# Fitting a nanobody to a cytochrome P460 domain

How can a binder cover a surface where greasy side chains lie among acids, amides and exposed backbone? Burying the former is favorable, but polar groups that lose their water need new partners. This is the problem posed by a site on the cytochrome P460 domain-containing protein of Parasutterella excrementihominis.

Target sequence: MKNLVLFGIFSLAALSVNAQELLMSEPQDGWVHYSTSQYGGKISEKYIQGSVLEAVQSGKPFPYGSAVVGIEYEDEGGRKGRLIRFIQMEKVPDFGKSVPQSYRNGDWQYSSFTPQKRLITDDPVQRCMSCHKRASDTEFIFGFDSMKAFSENR

Starting nanobody: EVQLVESGGGLVQPGGSLRLSCAASGFNFTGIDEIHWVRRAPGKGEELVARIYLLSGFTYYADSVKGRFTISADISKNTAYLQMNSLRVEDTAVYYCARVSQIFTGSGDYKPELHWGQGTLVTVSS

Folding the sequences together gives this model.
Amino acid sequence: MKNLVLFGIFSLAALSVNAQELLMSEPQDGWVHYSTSQYGGKISEKYIQGSVLEAVQSGKPFPYGSAVVGIEYEDEGGRKGRLIRFIQMEKVPDFGKSVPQSYRNGDWQYSSFTPQKRLITDDPVQRCMSCHKRASDTEFIFGFDSMKAFSENR
Amino acid sequence: EVQLVESGGGLVQPGGSLRLSCAASGFNFTGIDEIHWVRRAPGKGEELVARIYLLSGFTYYADSVKGRFTISADISKNTAYLQMNSLRVEDTAVYYCARVSQIFTGSGDYKPELHWGQGTLVTVSS
């Protein structure tokens, strides 16, 4: 899913060529698939930067710059179907100061992206923020125990 | 009128340096803004090059440019910058800046705002 489709979608805009949407950071070599979940007719594969493993193993908070990326697929009988979107959490210094308290999950920024890795500006990410607030004891990350156990495997 | 204007592109030899600017007109950068630099090389798709969160100054860089490029911003001048050092032929691209503003509506809905510049050409060639 590198960059193949961006032009076909973008060329219809009234604005400058190739300027309508932002690209995301994507999981790459050194990223760890630590969890898979099924919910709401979707399968989500979760990835975290491999560079975060030391902090998680030491019991320290996630360092700033930590990112968690979910790749969402349609659930076709328990198998991954069509790619729907990317969902990203990123821990950004002081980000929480810009978020109304009722939606604030520490300094975690939530974003979503199309399969073409363009920012979705009308995705109700507040649902994600509200759901993840229930994981406040684990830095707002579901699957924290799986992540820690993976970090301890050799 | 509301726009972002890039400048500072041009022709440079490998190993050289350029500084790109991205100036806001008709609106102001604030602490809730992110500034992104995205490039598109001939025959390739778009690549996120660098990002800065204006409130904290926190940055992200693509692996292809780490150690060579530096993003910065001066909110008081409504301008963001990309300092590009040790340029390589593969850095040849049109460079775009974008502003993303993290906004919640009065009803609590999260609706980021997005603005793009027109791009500036960087050519690295001997």
């Amino acid at each position: 899913m590198k960059n193949l489709v961006l032009f076909g979608i973008f060329s219809l805009a009234a604005l400058s060529v190739n300027a309508q949407e932002l690209l995301m950071s994507e999981p790459q070599d050194g990223w760890v698939h630590y969890s898979t979940s099924q919910y709401g007719g979707k399968i989500s594969e979760k990835y975290i930067q491999g560079s975060v493993l030391e902090a998680v193993q030491s019991g320290k908070p996630f360092p700033y710059g930590s990112a968690v990326v979910g790749i969402e697929y349609e659930d076709e009988g328990g198998r991954k179907g069509r790619l729907i979107r990317f969902i990203q959490m990123e821990k950004v210094p002081d980000f929480g100061k810009s978020v109304p308290q009722s939606y604030r999950n520490g300094d975690w920024q939530y974003s979503s992206f199309t399969p073409q890795k363009r920012l979705i500006t009308d995705d109700p990410v507040q649902r994600c923020m509200s759901c993840h607030k229930r994981a406040s004891d684990t830095e707002f990350i579901f699957g924290f125990d799986s992540m820690k156990a993976f970090s301890e495997n050799r | 009128e509301v726009q972002l204007v890039e400048s500072g592109g041009g022709l440079v030899q490998p190993g050289g340096s350029l500084r790109l600017s991205c100036a806001a007109s008709g609106f102001n950068f604030t602490g809730i803004d992110e500034i992104h630099w995205v490039r598109r090389a001939p025959g390739k798709g778009e690549e996120l090059v660098a990002r800065i969160y204006l409130l904290s100054g926190f940055t992200y860089y693509a692996d292809s440019v780490k150690g060579r490029f530096t993003i910065s911003a001066d909110i008081s001048k409504n301008t963001a910058y990309l300092q590009m050092n040790s340029l390589r032929v593969e850095d040849t691209a049109v460079y775009y800046c974008a502003r993303v503003s993290q906004i919640f509506t009065g009803s609590g809905d999260y609706k980021p705002e997005l603005h793009w510049g027109q791009g500036t050409l960087v050519t690295v060639s001997s």

Structures and effects on binding are computed, not measured: a model predicts each complex and scores its interface. Numbering is sequential along each chain. Every edit is to the binder, and each design is compared with the parent sequence, the best so far.

## Design 1

What happens with G108E/L114Y, both in CDR3?

The design is far inferior by the score and is dropped. In the parent sequence, the G108 backbone hydrogen-bonds to target Y103, and L114 rests on target L22. Larger side chains may crowd these spots, but the model cannot place the variant reliably, and neither edit can be blamed alone.

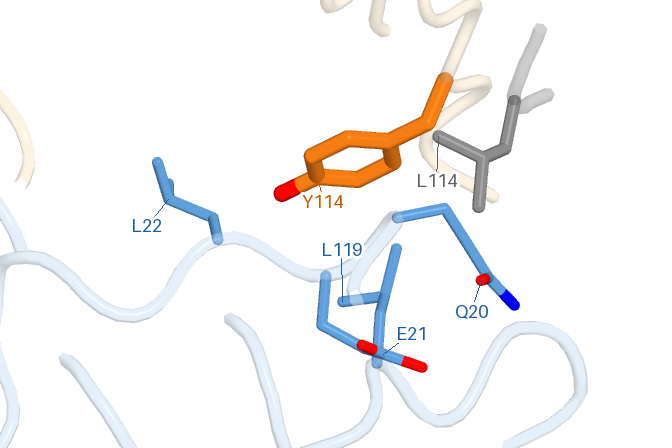
L114Y near target Q20, E21, L22 and L119, with the old side chain gray, the new one orange and target residues blue. Dashes in these pictures mark polar contacts in a single prediction; only those that persist from model to model count as bonds in the text.

## Design 2

How does F58Y/P112I fare?

It is superior by the score and becomes the parent sequence. In CDR2, ring 58 keeps target G65 and P93 and trades Y64 for V92. In CDR3, I112 retains proline's contact with target T121 and adds L119. The binder shifts, costing its Y53 a hydrogen bond to target E90. Isoleucine's longer nonpolar reach may help, though the edits are not separated.

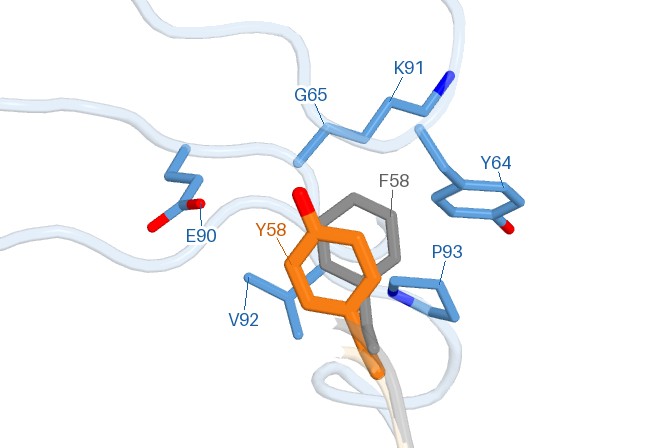
F58Y beside target Y64, G65 and E90 through P93.

## Design 3

What does Y53N do in CDR2?

By the score, it is far inferior. The parent's Y53 lies against target V92 and F95, whereas the variant has no dependable placement. Asparagine is probably too short and polar to cover that hydrophobic patch.

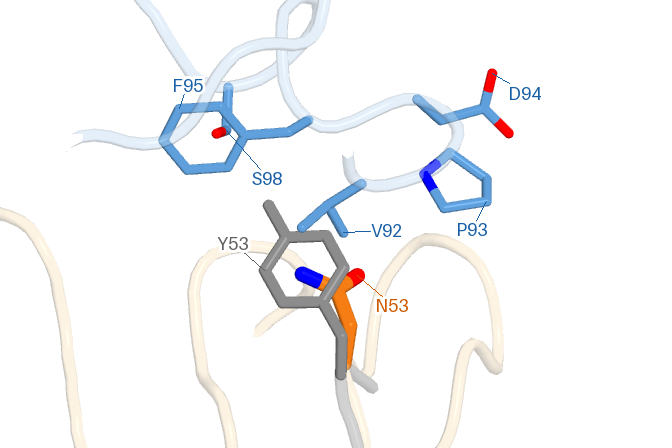
Y53N with target V92 through F95 and S98.

## Design 4

What follows from the two leucine replacements L55N/L114N?

The result is inferior by the score. L55 in CDR2 touches target D94 and K97 in the parent, and L114 now touches target T121. The variant's position is uncertain, so lost nonpolar packing at either site is only a possible cause.

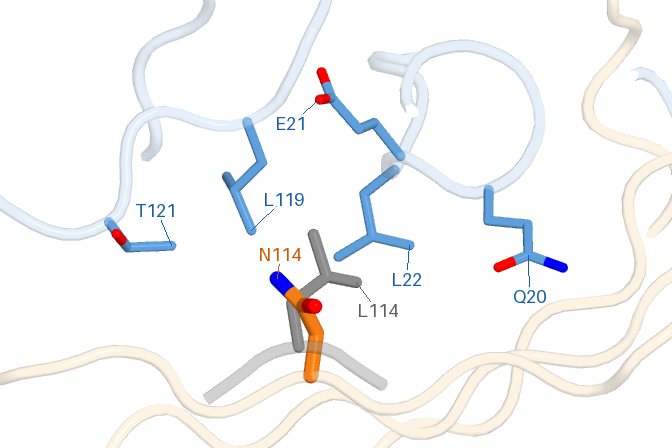
L114N near target L22, L119 and T121.

## Design 5

How does F104V/L114Y compare?

This pair is inferior by the score. The parent's F104, in CDR3, sits among target V99, P100 and M129, while L114 meets target T121. Valine may underfill the first site, or tyrosine may suit the second poorly; no trustworthy complex emerges to distinguish these.

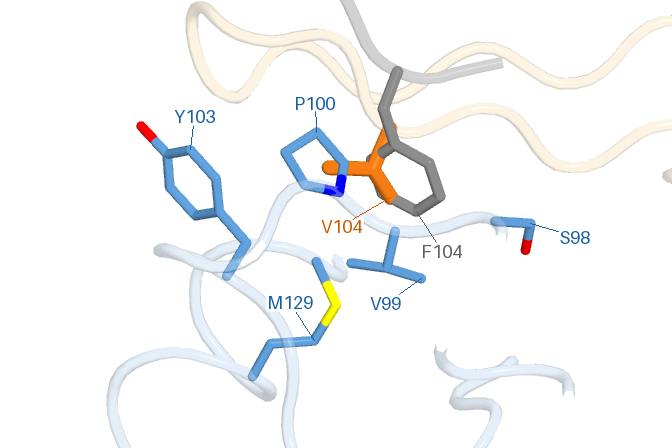
F104V among target V99, P100, Y103 and M129.

## Design 6

What is the effect of Y53G?

Glycine is far inferior by the score. It leaves no side chain to cover target V92 and F95, and the model finds no convincing arrangement. Together with Y53N, this suggests that the interface depends on the tyrosine side chain.

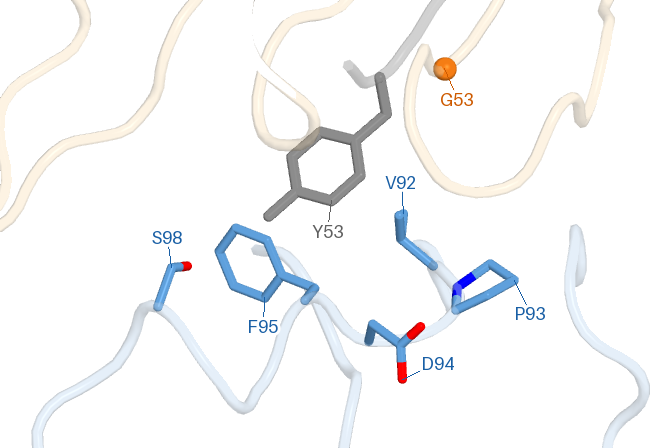
Y53G with target V92 through F95 and S98.

## Design 7

Where does L55N/Y110S rank?

It is about level by the score, so the parent sequence stays. N55 replaces packing against target D94 and K97 with a hydrogen bond to the D94 backbone. In CDR3, S110 replaces packing against target V125 and Q126 with a hydrogen bond to Q126. Binder Y53 also regains its bond to target E90. The polar gains plausibly offset the lost packing.

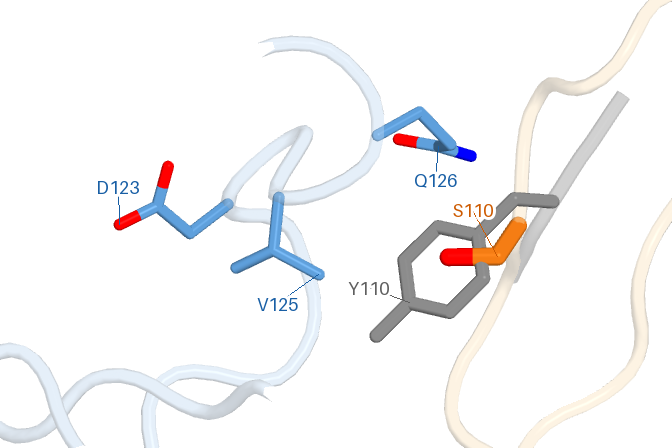
Y110S beside target D123, V125 and Q126.

## Design 8

What comes of F104L/G108A?

The score marks it as far inferior. In the parent, F104 covers target V99, P100 and M129, and the G108 backbone bonds to target Y103. Leucine lacks the broad ring, and alanine restricts backbone angles that glycine allows. Either could unsettle CDR3, but the new contacts cannot be modelled with confidence.

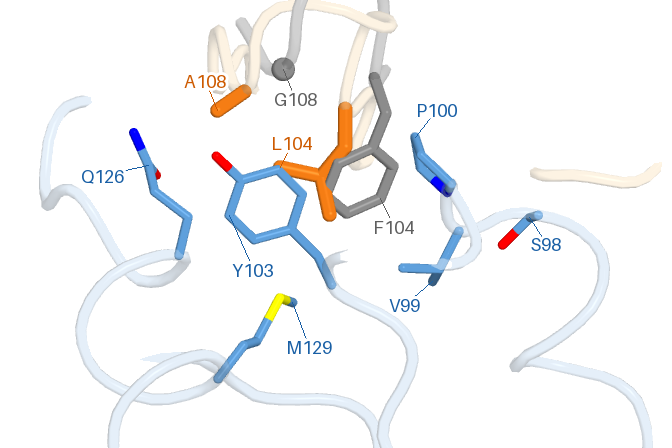
F104L/G108A near target V99, P100, Y103, Q126 and M129.

## Design 9

What does Y110L do on its own?

Leucine is superior by the score and is carried forward. Residue 110 gives up target V125, still packs against target Q126, and now hydrogen-bonds to it through its own backbone.

As the binder shifts, its Y53 bonds to target E90, its V100 reaches target L119, and its Q102 bonds to the backbone of target Y110. Meanwhile G108 loses target Y103, and I112 loses target L119. The smaller side chain seems to let the whole interface settle differently.

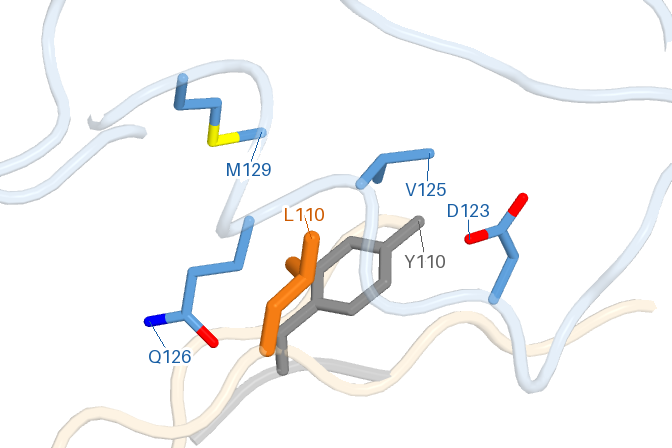
Y110L beside target D123, V125, Q126 and M129.

## Design 10

How does the CDR2 pair Y53F/S56R perform?

It proves far inferior by the score. F53 still touches target V92 but, lacking a hydroxyl, loses the hydrogen bonds to target E90 and Q109. R56 gains a salt bridge to target D94 while forfeiting serine's bond to the target P93 backbone, and the binder moves. The charge pair apparently cannot repay these losses, although each edit's share is unknown.

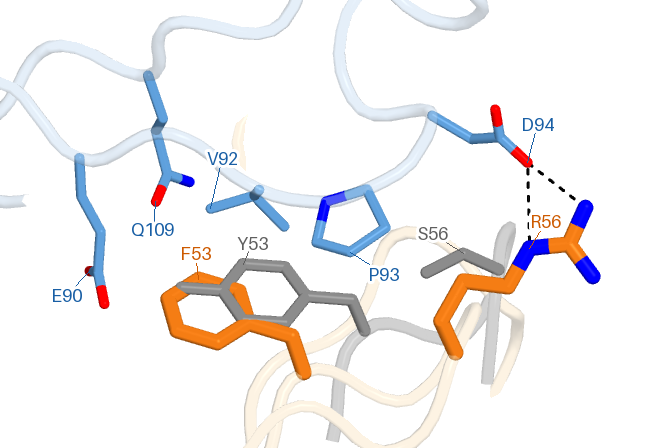
Y53F/S56R with target E90, V92, P93, D94 and Q109.

## Design 11

What results from L55Q/Y58F/F104W?

Superior by the score, this design becomes the parent sequence. The binder shifts, and W104 keeps target V99, P100, Y103 and M129 while adding Q126. The restored F58 touches target Y64 and G65 as well as P93. Q55 only grazes target D94, K97 and S98, where leucine packs against D94. Broader aromatic coverage is a reasonable explanation, but the credit belongs to the set.

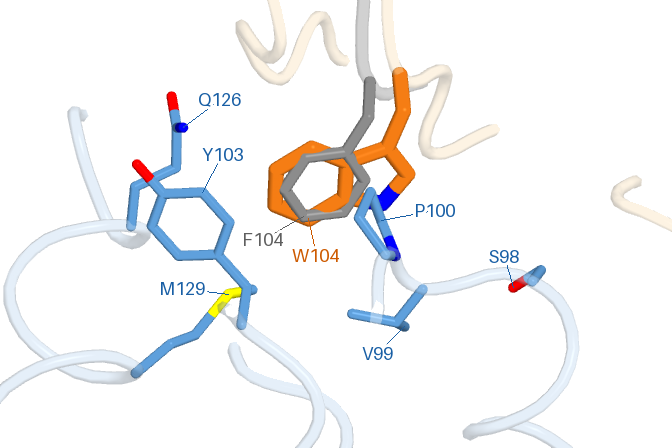
F104W among target V99, P100, Y103, Q126 and M129.

## Design 12

How does F58Y/I112L compare with this parent?

It is inferior by the score. Y58 bonds to the target G65 backbone and touches target V92 and P93, but leaves Y64. L112 adds target L119 and P124 to T121. The binder moves, and its Q102 swaps the bond to target Y110 for contact with target F95. Since F58Y also appears in the superior design 2, its effect may depend on context or be outweighed by its partner.

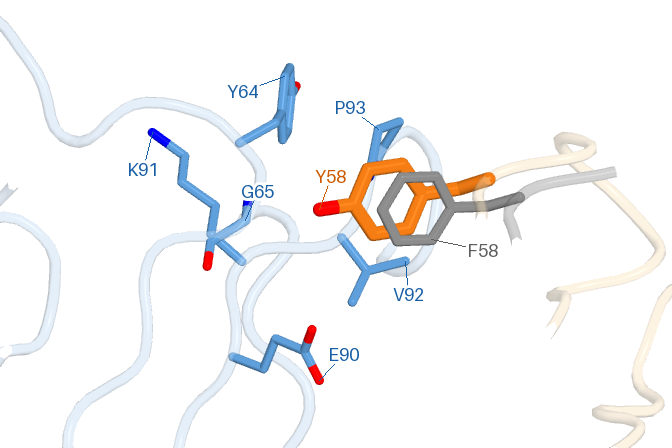
F58Y beside target Y64, G65 and E90 through P93.

## Design 13

What happens with Y53S/G108E/I112L?

By the score, the combination is far inferior. The parent's Y53 bonds to target E90 and Q109, its G108 backbone bonds to target Q126, and its I112 touches target T121. The variant has no reliable placement. Serine probably cannot span tyrosine's distance, but the other edits may contribute.

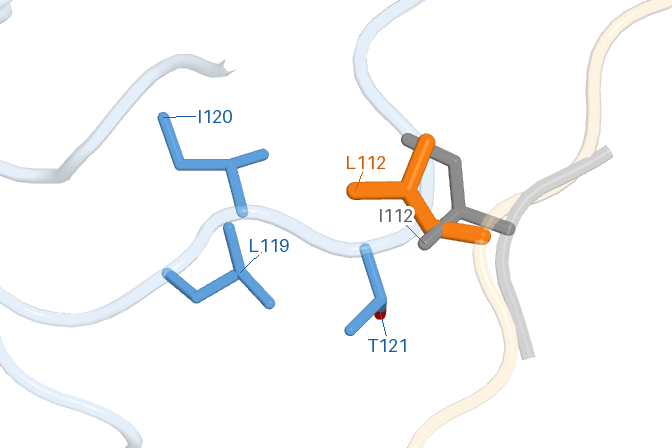
I112L near target L119, I120 and T121.

## Design 14

What is the effect of T105S in CDR3?

The score is essentially unchanged, and T105 stays. Neither side chain holds a lasting contact with the target, which probably explains why removing a methyl matters little. Binder S56 loses its bond to the target P93 backbone without evident cost.

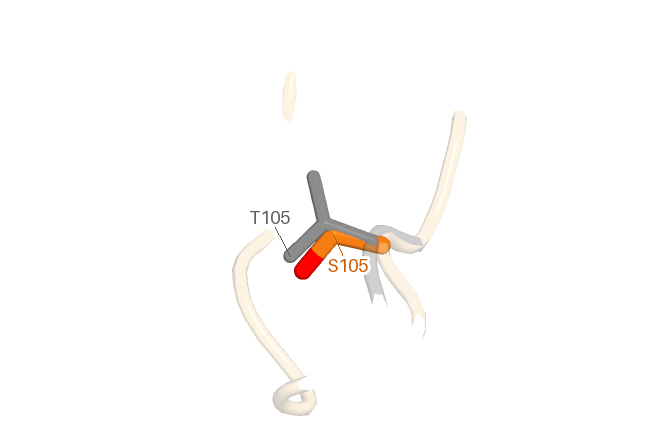
T105S, with no target residue close enough to draw.

## Design 15

How does L114H fare?

Histidine is inferior by the score. The parent's L114 merely brushes target T121, whereas H114 lies against target L22, and framework W116 gains a bond to the target Q20 backbone. However, binder V100 loses target L119, and L110 loses its backbone bond to target Q126. The local gains seem to come at the expense of the rest of CDR3.

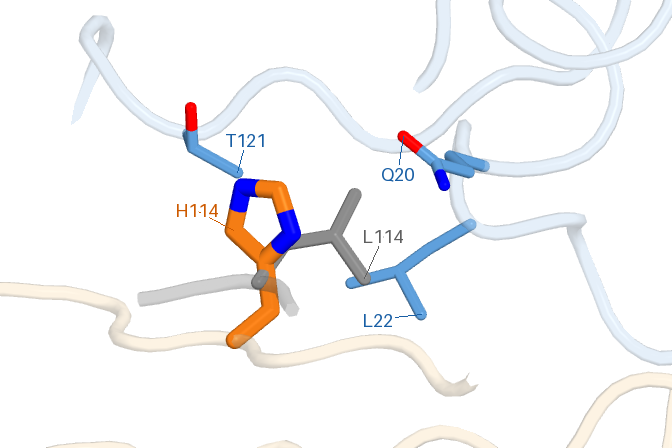
L114H near target Q20, L22 and T121.

## What the predictions favor

Design 11 is the best overall, differing from the start by L55Q/F104W/Y110L/P112I. It is far superior to the start by the score, and its predicted interface is moderately confident.

Final nanobody: EVQLVESGGGLVQPGGSLRLSCAASGFNFTGIDEIHWVRRAPGKGEELVARIYLQSGFTYYADSVKGRFTISADISKNTAYLQMNSLRVEDTAVYYCARVSQIWTGSGDLKIELHWGQGTLVTVSS

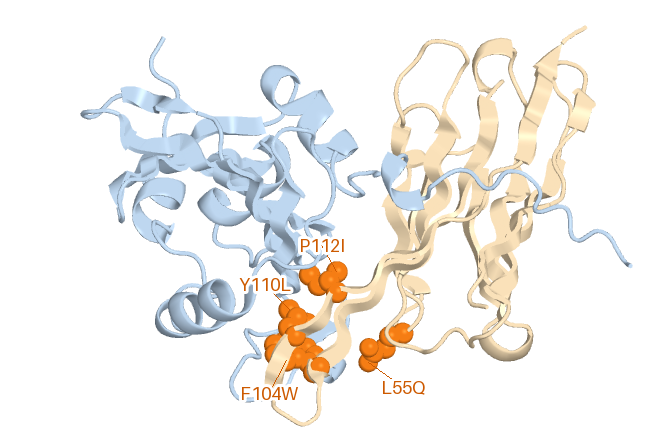
The final complex, with the target pale blue, the binder pale orange and side chains that differ from the start as orange spheres.

The predictions favor a polar anchor around binder Y53, whose ring covers target V92 and whose hydroxyl bonds to target E90 and Q109. Binder R51 and E34, never varied, engage E90 and Q109 respectively. Nearby, a small S56 and an aromatic F58 fit around target P93.

In CDR3, they favor a large aromatic at 104 against target V99, P100, Y103 and M129, glycine at 108 and leucine at 110 offering backbone bonds to target Q126, and isoleucine at 112 against target T121. Positions 55 and 105 appear more tolerant.

They argue against replacing Y53 or L114 and, on evidence from combined edits only, against shrinking residue 104 or adding a side chain at 108. An added contact is best judged by what the rest of the modelled interface gives up for it.